Side-chain replacements in a nanobody against a Campylobacter lactoferrin binding protein

Target, Campylobacter lactoferrin binding protein (possibly a single domain): MKKSLLFVALCAFAGQLAAAEMPAACEEYKKVSYDFIDSMAKQAQAQGKKDFDVAATKKEFEADYASIKKMSKEEQESTCNQGIAEVKELENMLKMMGSIK

Starting nanobody: QVQLQESGGGLVQAGGSLRLSCAASGNTDSLGVAGWYRQAPGKEREFVAGILDGNIAYADSVKGRFTISRDNAKNTVYLQMNSLKPEDTAVYYCAAFNLRRLAMYWGQGTQVTVSS

This is the structural model for those sequences.
């Protein structure tokens, strides 16, 4: 019991620390999302559209990203891979519309 | 929090026309981009048409035959499909993006079948 409780406690702390170390897919998800937000902002400015709020959009992304940090490692990877796919799909659509470069 | 519902699919003869509708409900205030995709049996889903403000794009295979339009007051996106061909047979999916949350929403799809 005593050794098992200590190892369970260490695993619990390691699990929480491991949850702070996001899978590589989540780092990519953050990078592609920020790159996309910056691309939308540059294109909106070039088209004379002044209502795209980069800071607010990045802030909402960070709130969603913080929610992912609370998931299990398996859920983090699945969620982040889905997020990458959705951002790339949106990028492709907007490029075809000439709304981003 | 956003629900998309397609309607207007069905069976039509080649050369005919159909008009698809996609009604959005729920928290739609932040939706920016809307579009149509389709998936034929045994194929990957492909882009058909998209609309953002005044910007519109079509896949090459439908250009000149299909027209996308949007009624923001009704939160509804339309796809007018003219000069239909058997190769247009697919399940058609409405898609919408919330640009503020970078979130994508899909409808359940509506079957379009074009007989020769």
């Amino acid at each position: 019991m005593k050794k098992s409780l200590l190892f369970v406690a260490l695993c619990a702390f390691a699990g929480q620390l491991a949850a702070a170390e996001m899978p590589a897919a989540c780092e990519e998800y953050k990078k592609v999302s920020y790159d996309f937000i910056d691309s939308m902002a540059k294109q909106a400015q070039a088209q004379g559209k002044k209502d795209f709020d980069v800071a607010a959009t990045k802030k909402e992304f960070e709130a969603d990203y913080a929610s992912i940090k609370k998931m299990s490692k398996e859920e983090q990877e699945s969620t982040c891979n889905q997020g990458i796919a959705e951002v790339k799909e949106l990028e492709n659509m907007l490029k075809m519309m000439g709304s981003i470069k | 929090q956003v629900q998309l519902q397609e309607s207007g699919g069905g069976l039509v003869q080649a050369g005919g026309s159909l008009r698809l509708s996609c009604a959005a409900s729920g928290n739609t205030d932040s939706l920016g981009v809307a579009g149509w995709y389709r998936q034929a049996p045994g194929k990957e889903r492909e882009f058909v048409a998209g609309i953002l403000d005044g910007n519109i794009a079509y896949a090459d295979s439908v250009k000149g035959r299909f027209t996308i339009s949007r009624d923001n007051a009704k939160n509804t996106v339309y796809l007018q499909m003219n000069s239909l061909k058997p190769e247009d047979t697919a399940v058609y999916y409405c898609a919408a993006f919330n640009l503020r949350r970078l979130a994508m929403y899909w409808g359940q799809g509506t079957q379009v079948t074009v007989s020769s």

The site was a mostly helical surface, with a hydrophobic patch of target Leu90, Met93, Met96 and Met97 beside the acidic Glu86 and Glu89. Nanobody Leu102 reached target Ser33, Phe36 and Ile37, while nanobody Asp53 and Arg101 formed salt bridges with target Lys49 and Asp64, respectively. Numbering is sequential along each chain, rather than by an antibody scheme.

All structures, and all gains, losses and ties, were computed rather than measured. Each step made replacements in the best nanobody so far, called the parent.

1. Ala57Leu/Leu99Tyr/Arg100Lys underperformed the starting design in silico. In CDR3, Tyr99 left target Leu90 for target Met40 and Phe52. In CDR2, the larger Leu57 found no new partners, and nanobody Leu52 lost target Met97. Lys100 remained peripheral. Loosening the hold on the hydrophobic patch may have cost more than the new contacts returned.

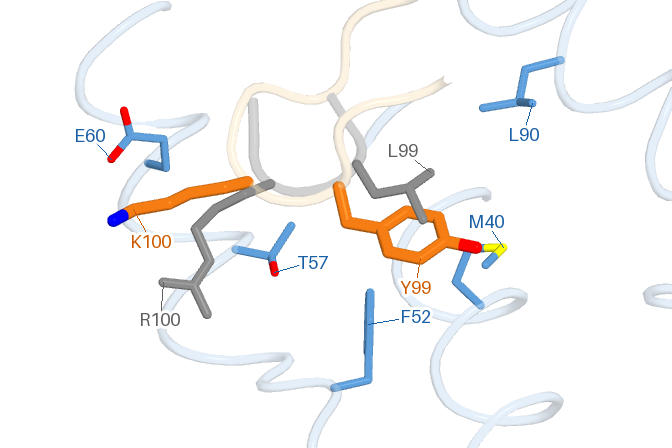
Leu99Tyr/Arg100Lys with target Met40, Phe52, Glu60 and Leu90, showing old side chains in gray, new ones in orange and target residues in blue. Here and below, any dashes link polar atoms that lie close in one sampled model; the text goes by what most predictions agree on, which may be fewer bonds.

2. Val33Tyr/Arg100Tyr/Arg101Lys came out behind in the prediction, with no reliable binding pose. Val33 in CDR1 had rested against target Leu90 and Met93, where a tyrosine ring may not have fitted, and Arg101 had supplied a salt bridge.

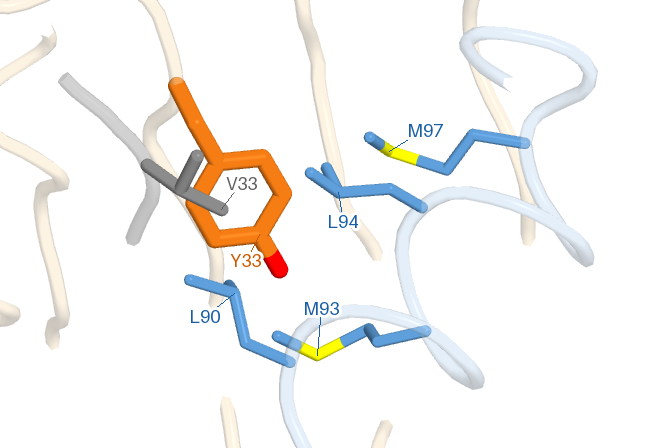
Val33Tyr with target Leu90, Met93, Leu94 and Met97.

3. Asn55Leu/Ile56Thr/Ala103Lys was predicted to stabilize the complex and became the parent. Leu55 in CDR2 traded a hydrogen bond to target Ser99 for packing against it. Thr56 only grazed target Met97, and Lys103 brought a positive charge loosely near target Asp64 and Glu86. Either nonpolar packing or charge complementarity could have helped.

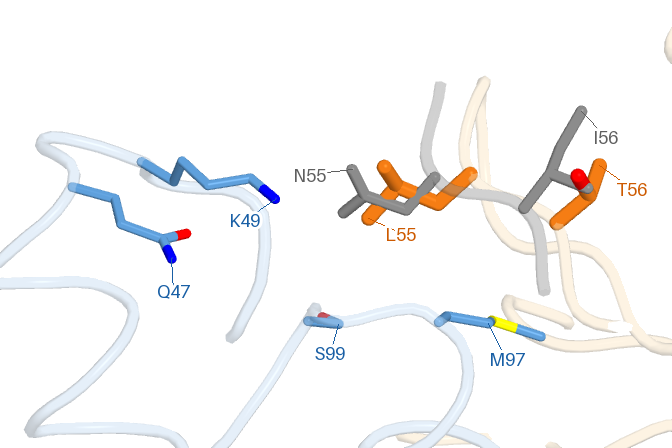
Asn55Leu/Ile56Thr with target Lys49, Met97 and Ser99.

4. Ala57Ser/Arg101Ile/Leu102Glu fell far behind in the prediction and could not be placed with confidence. Isoleucine could not keep the salt bridge to target Asp64, and glutamate put a charge where leucine had met target Phe36 and Ile37, which was probably costly.

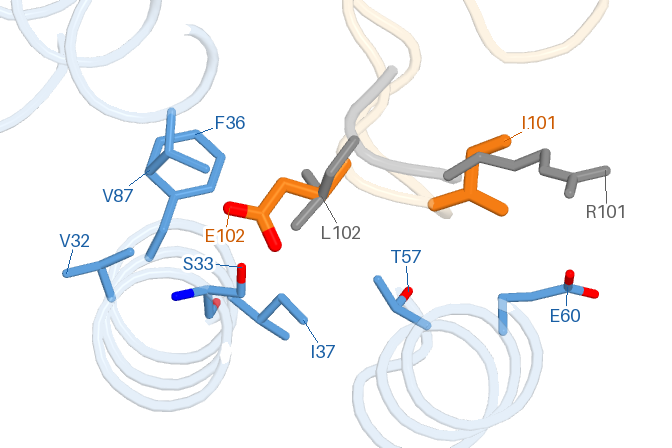
Arg101Ile/Leu102Glu with target Ser33, Phe36, Ile37 and Glu60.

5. Leu52Tyr outperformed the parent in silico and was carried forward. Leucine at this CDR2 position had packed only against target Met97, whereas tyrosine spanned target Leu94, Met97 and Ser99. Nanobody Leu55 also gained Met97, and Arg100 gained target Glu60. As the sole replacement, tyrosine earned the credit, probably by covering more of the patch.

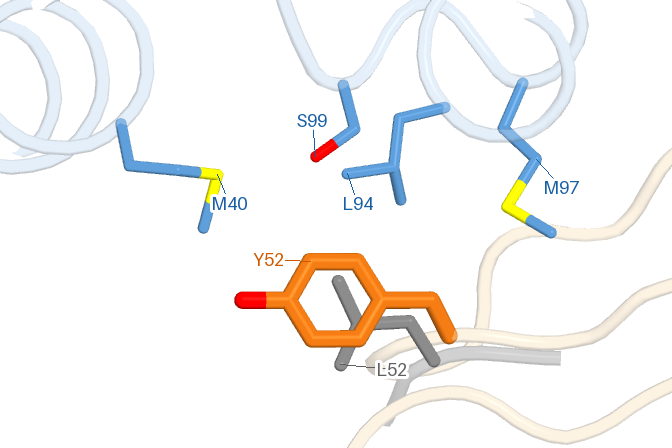
Leu52Tyr with target Leu94, Met97 and Ser99.

6. Val33Leu/Ala57Ile/Met104Glu was predicted to destabilize the complex greatly, and no dependable pose emerged. Two small side chains facing the hydrophobic patch had grown, while the residue that packed on target Glu86 had become acidic. Crowding and charge repulsion were both plausible.

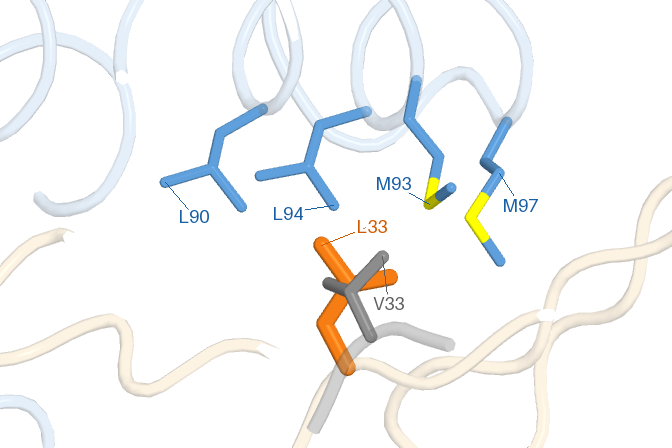
Val33Leu with target Leu90, Met93, Leu94 and Met97.

7. Gly50Met/Ala57Lys/Met104Tyr underperformed by a wide margin in silico. Met50 packed against target Met93 and Met97, Lys57 kept alanine's partners, and Tyr104 added a backbone hydrogen bond to target Glu86. However, nanobody Tyr37, Phe47 and Leu99 lost their packing on target Glu89, Met96 and Leu90, respectively. The added bulk seemed to displace existing contacts.

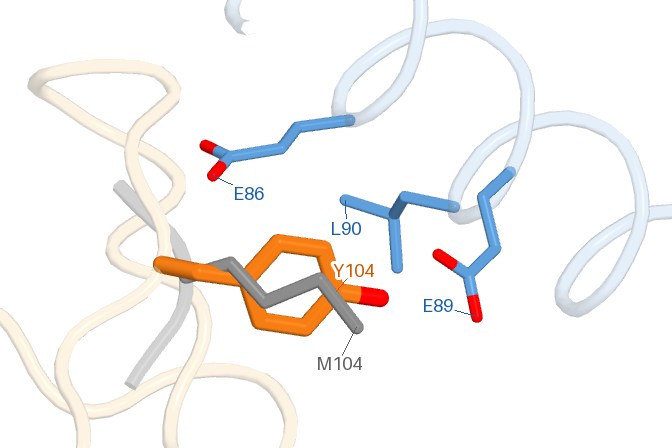
Met104Tyr with target Glu86, Glu89 and Leu90.

8. Phe97Trp left the prediction essentially unchanged, so the parent stayed. The larger CDR3 ring kept target Glu86 and Leu90 and added Glu89, while nanobody Tyr52 reached target Met40. Nanobody Arg100 and Leu102 lost target Glu60 and Ser33, respectively, perhaps cancelling those gains.

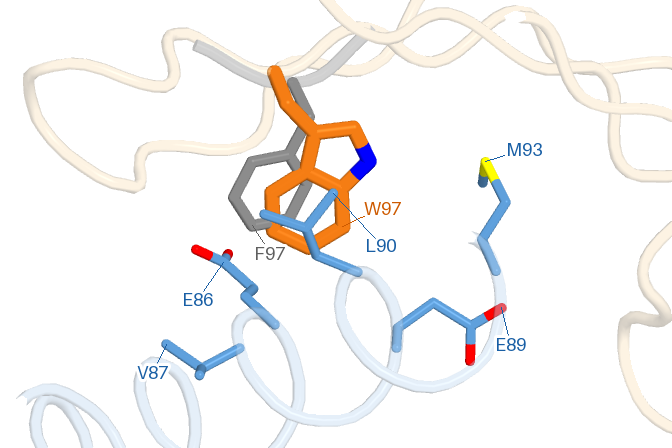
Phe97Trp with target Glu86, Glu89, Leu90 and Met93.

9. Tyr52Glu/Leu55Phe/Ala57Lys came out far behind in the prediction. Glu52 made a hydrogen bond to target Ser99 but gave up Leu94 and Met97, Phe55 scarcely reached Met97, and nanobody Arg101 lost its salt bridge. Two new charges in CDR2 probably suited this nonpolar surface poorly.

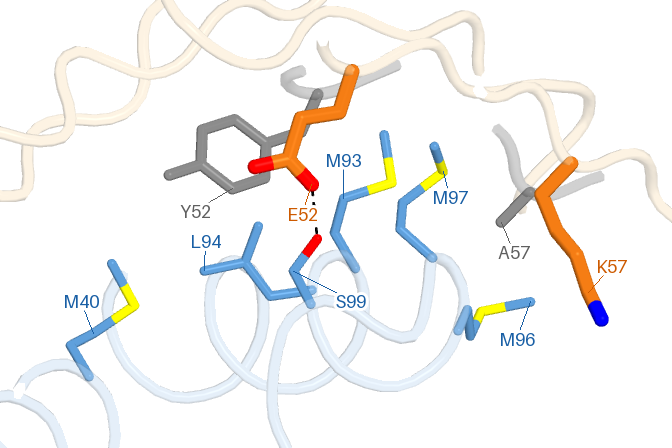
Tyr52Glu/Ala57Lys with target Leu94, Met96, Met97 and Ser99.

10. Tyr52His/Leu55Ala/Leu99Trp was predicted to be strongly destabilizing. His52 lost target Ser99, and Ala55 was too short to pack well on target Met97 or Ser99. Trp99 exchanged target Leu90 for target Phe36, Met40, Phe52 and Leu94. Its wider reach did not rescue the design.

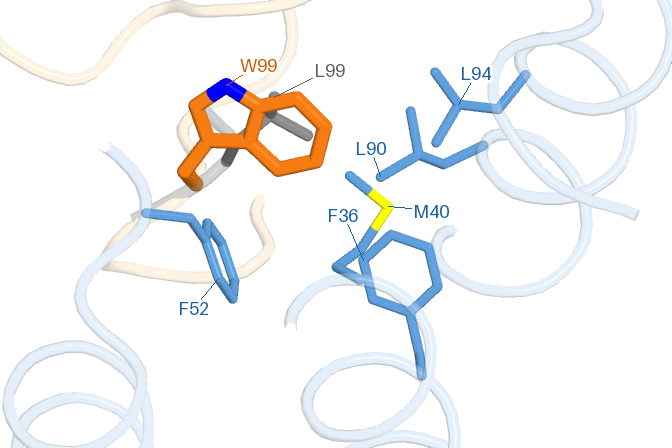
Leu99Trp with target Phe36, Met40, Phe52, Leu90 and Leu94.

11. Ala34Phe/Arg101Lys/Met104Ala finished level with the parent in silico and was not kept. Phe34 in CDR1 hardly met target Met93, Ala104 still packed on target Glu86, and nanobody Phe97 gained Met93. Lys101 retained target Glu60 but not the salt bridge to Asp64, a loss that was either minor or offset.

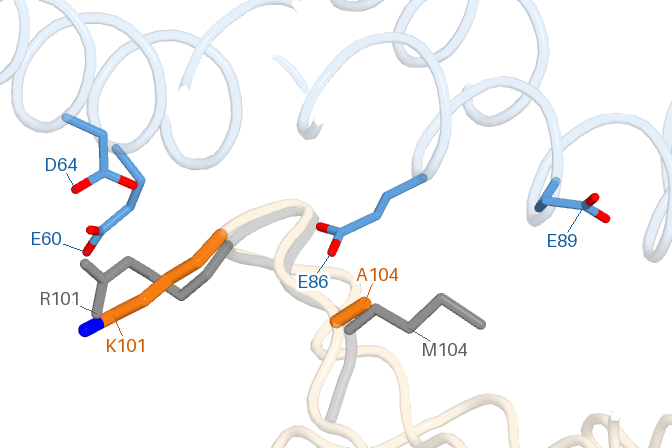
Arg101Lys/Met104Ala with target Glu60, Asp64 and Glu86.

12. With Tyr52Phe/Arg101Lys/Leu102Gln, the nanobody underperformed in silico. Its Phe52 kept tyrosine's partners and added target Met40, though Leu55 lost target Met97 and Lys101 made no salt bridge. Gln102 gained a hydrogen bond to target Ser33 but lost Phe36, suggesting that polar bonding was a poor exchange for hydrophobic packing there.

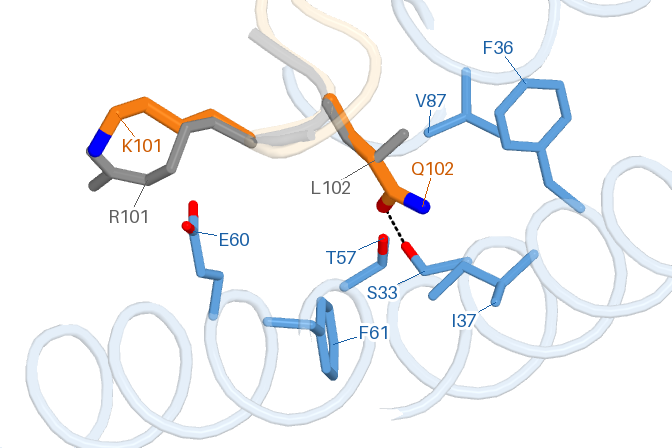
Arg101Lys/Leu102Gln with target Ser33, Phe36, Ile37 and Glu60.

13. Tyr52Arg/Leu55Ile/Arg101Lys made no appreciable difference in the prediction, and the parent remained. Arg52 lost target Leu94 and Ser99 but, like Ile55, still packed on target Met97. It also formed a salt bridge with target Asp51, which may have compensated for the lost packing and for the bridge missing at Lys101.

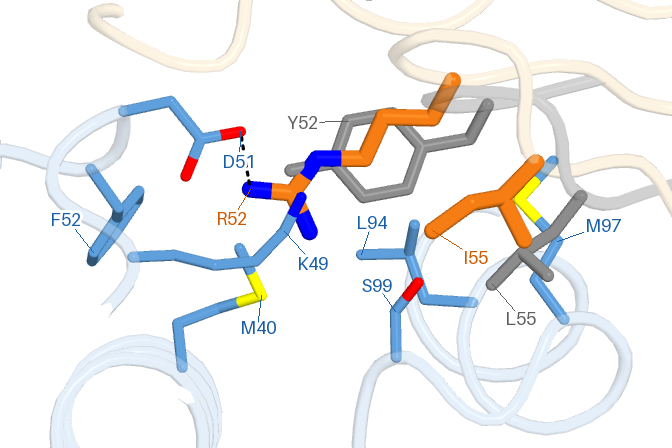
Tyr52Arg/Leu55Ile with target Asp51, Leu94, Met97 and Ser99.

14. Tyr52Met/Arg100His/Met104Asn was predicted to destabilize the complex. Flexible Met52 only brushed the residues that tyrosine had covered, and His100 drew back from target Glu60. Asn104 added a hydrogen bond to the backbone of target Glu86, but nanobody Val33, Leu55 and Ala57 each lost a partner. Looser packing across the patch was a likely cause.

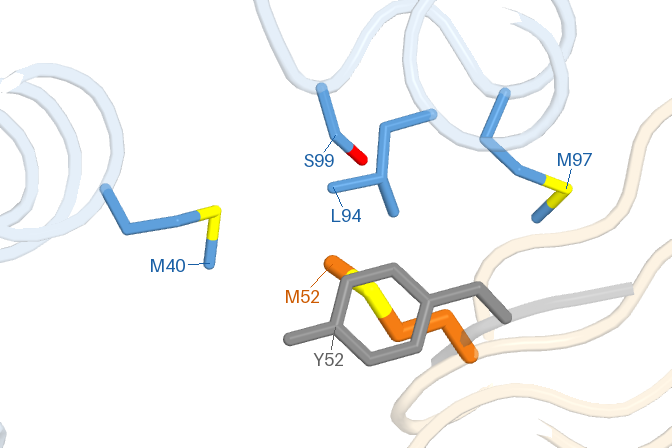
Tyr52Met with target Leu94, Met97 and Ser99.

15. Thr56Leu/Arg100Asn/Leu102Trp tied with the parent in silico and was set aside. Trp102 kept leucine's partners, added others including target Phe61 and Val87, and made a hydrogen bond to target Tyr29. Leu56 and Asn100 stayed marginal. Nanobody Leu99 lost target Leu90 and Arg101 lost its salt bridge, so the pocket apparently accepted a large ring without net benefit in this combination.

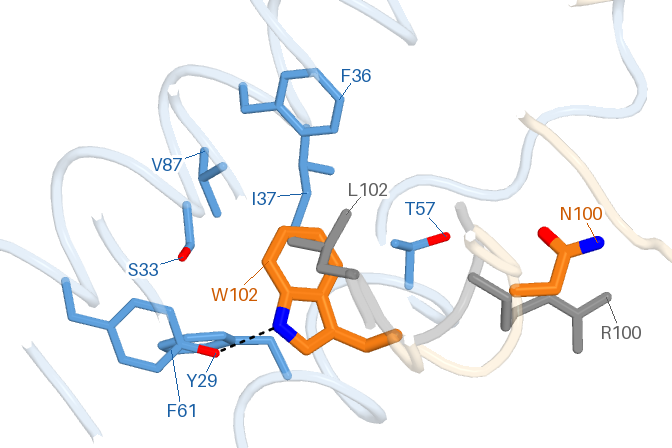
Arg100Asn/Leu102Trp with target Tyr29, Phe36, Ile37, Phe61 and Val87.

16. Leu99Tyr/Arg100Glu/Leu102Thr lagged far behind in the prediction, and its pose was uncertain. Both CDR3 leucines that had packed on the target were gone, and a negative charge now occupied a position that had faced target Glu60. Any of these could have contributed.

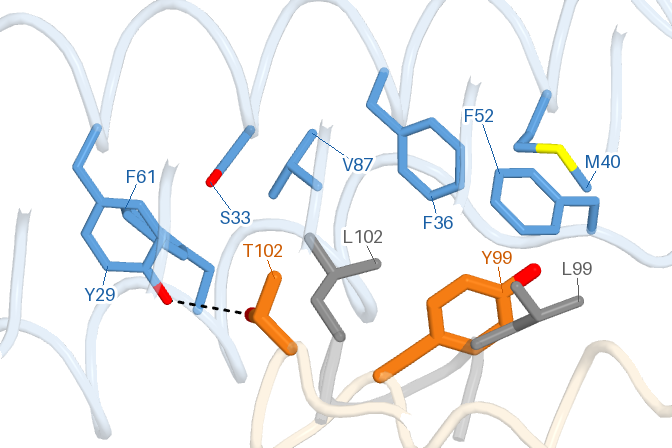
Leu99Tyr/Leu102Thr with target Ser33, Phe36, Met40 and Phe52.

17. Leu55Gly/Phe97Leu/Lys103Leu severely underperformed in silico, yielding no trustworthy pose. Glycine removed the side chain that had met target Met97 and Ser99, and Leu97 lacked the ring that had lain against target Glu86 and Leu90. Lys103 had held no stable contact, though its charge may have mattered.

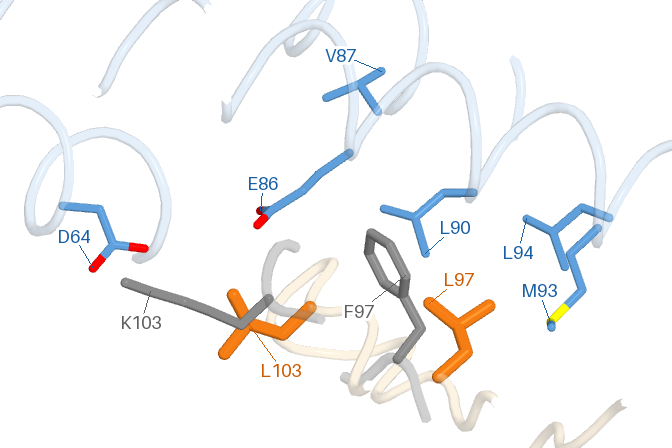
Phe97Leu/Lys103Leu with target Asp64, Glu86, Leu90 and Met93.

18. Ala34Phe/Phe97Trp/Met104Ala came out ahead in the prediction and became the parent. Trp97 packed on target Leu90 and Met93 and made a hydrogen bond to the backbone of Glu86. Ala104 still touched Glu86, nanobody framework Trp106 gained a hydrogen bond to it, and Phe34 stayed peripheral. Nanobody Leu55 and Arg100 lost target Ser99 and Glu60, respectively. These replacements had appeared in the neutral steps 8 and 11, so perhaps the smaller Ala104 let the tryptophans settle, or Arg101Lys had masked a benefit in step 11.

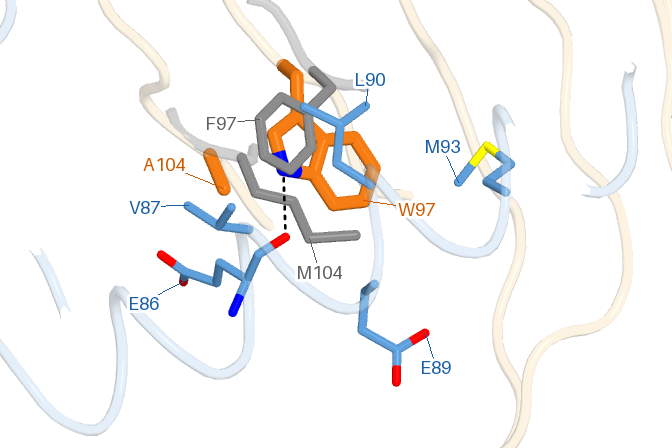
Phe97Trp/Met104Ala with target Glu86, Leu90 and Met93.

19. Val33Ser/Leu55Tyr/Leu99Arg was predicted to destabilize the complex sharply. Tyr55 kept target Met97, but Ser33 of the nanobody barely reached target Leu90 and Met93, and Arg99 abandoned Leu90 for target Asp51 and Thr57. Nanobody Asp53 came close to the like-charged Asp51, and Trp97 and Ala104 lost their hold on target Glu86. Polar residues seemed poor substitutes around Leu90.

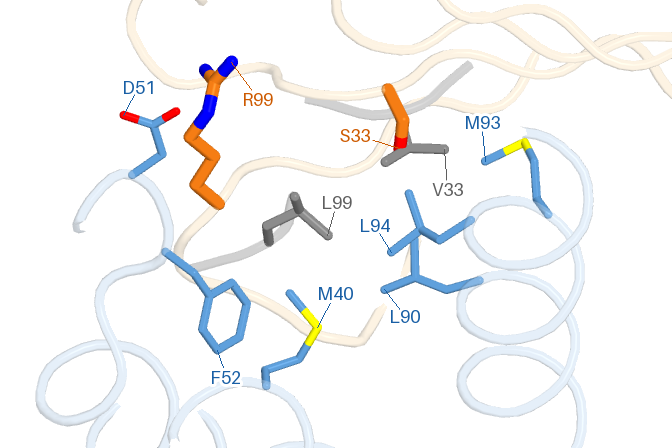
Val33Ser/Leu99Arg with target Asp51, Leu90 and Met93.

The best design came from step 18 and carried Ala34Phe/Leu52Tyr/Asn55Leu/Ile56Thr/Phe97Trp/Ala103Lys/Met104Ala. It far outperformed the starting nanobody in silico, and its interface was modelled with confidence.

Final nanobody: QVQLQESGGGLVQAGGSLRLSCAASGNTDSLGVFGWYRQAPGKEREFVAGIYDGLTAYADSVKGRFTISRDNAKNTVYLQMNSLKPEDTAVYYCAAWNLRRLKAYWGQGTQVTVSS

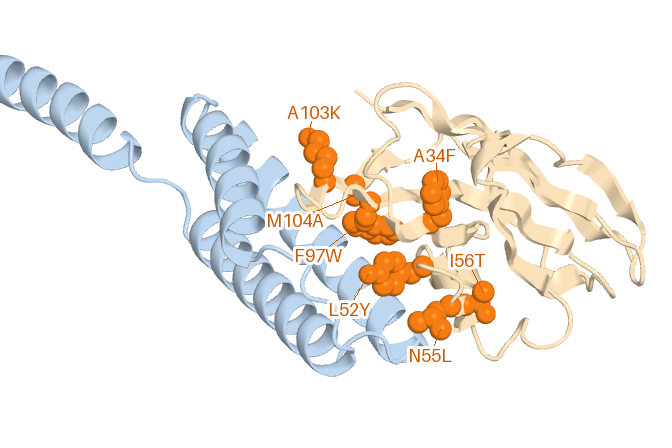
The final complex, with the target in pale blue, the nanobody in pale orange and side chains that differ from the start as orange spheres.

The predictions favored close nonpolar coverage of the target patch from Leu90 to Met97. On the nanobody, that meant Tyr52, the only gain isolated by a single replacement, an aliphatic residue such as Leu55, and an aromatic ring at 97, best as tryptophan alongside Phe34 and Ala104. Nanobody Val33, Ala57 and Leu99 were best left alone, since every design that altered one fell behind, although always with other replacements present. Framework Tyr37 and Phe47 completed this face.

Nanobody position 102 favored a hydrophobic side chain, leucine or tryptophan, against target Phe36 and Ile37. Around the edges, the best design paired nanobody Asp53 with target Lys49, Arg101 with target Asp64, Tyr37 with target Glu89, and both Trp97 and Trp106 with target Glu86, though the Arg101 bridge appeared negotiable. The predictions argued against adding acidic residues to this already acidic site, putting small polar residues in place of hydrophobic anchors, and introducing bulk that gained new contacts at the expense of established ones.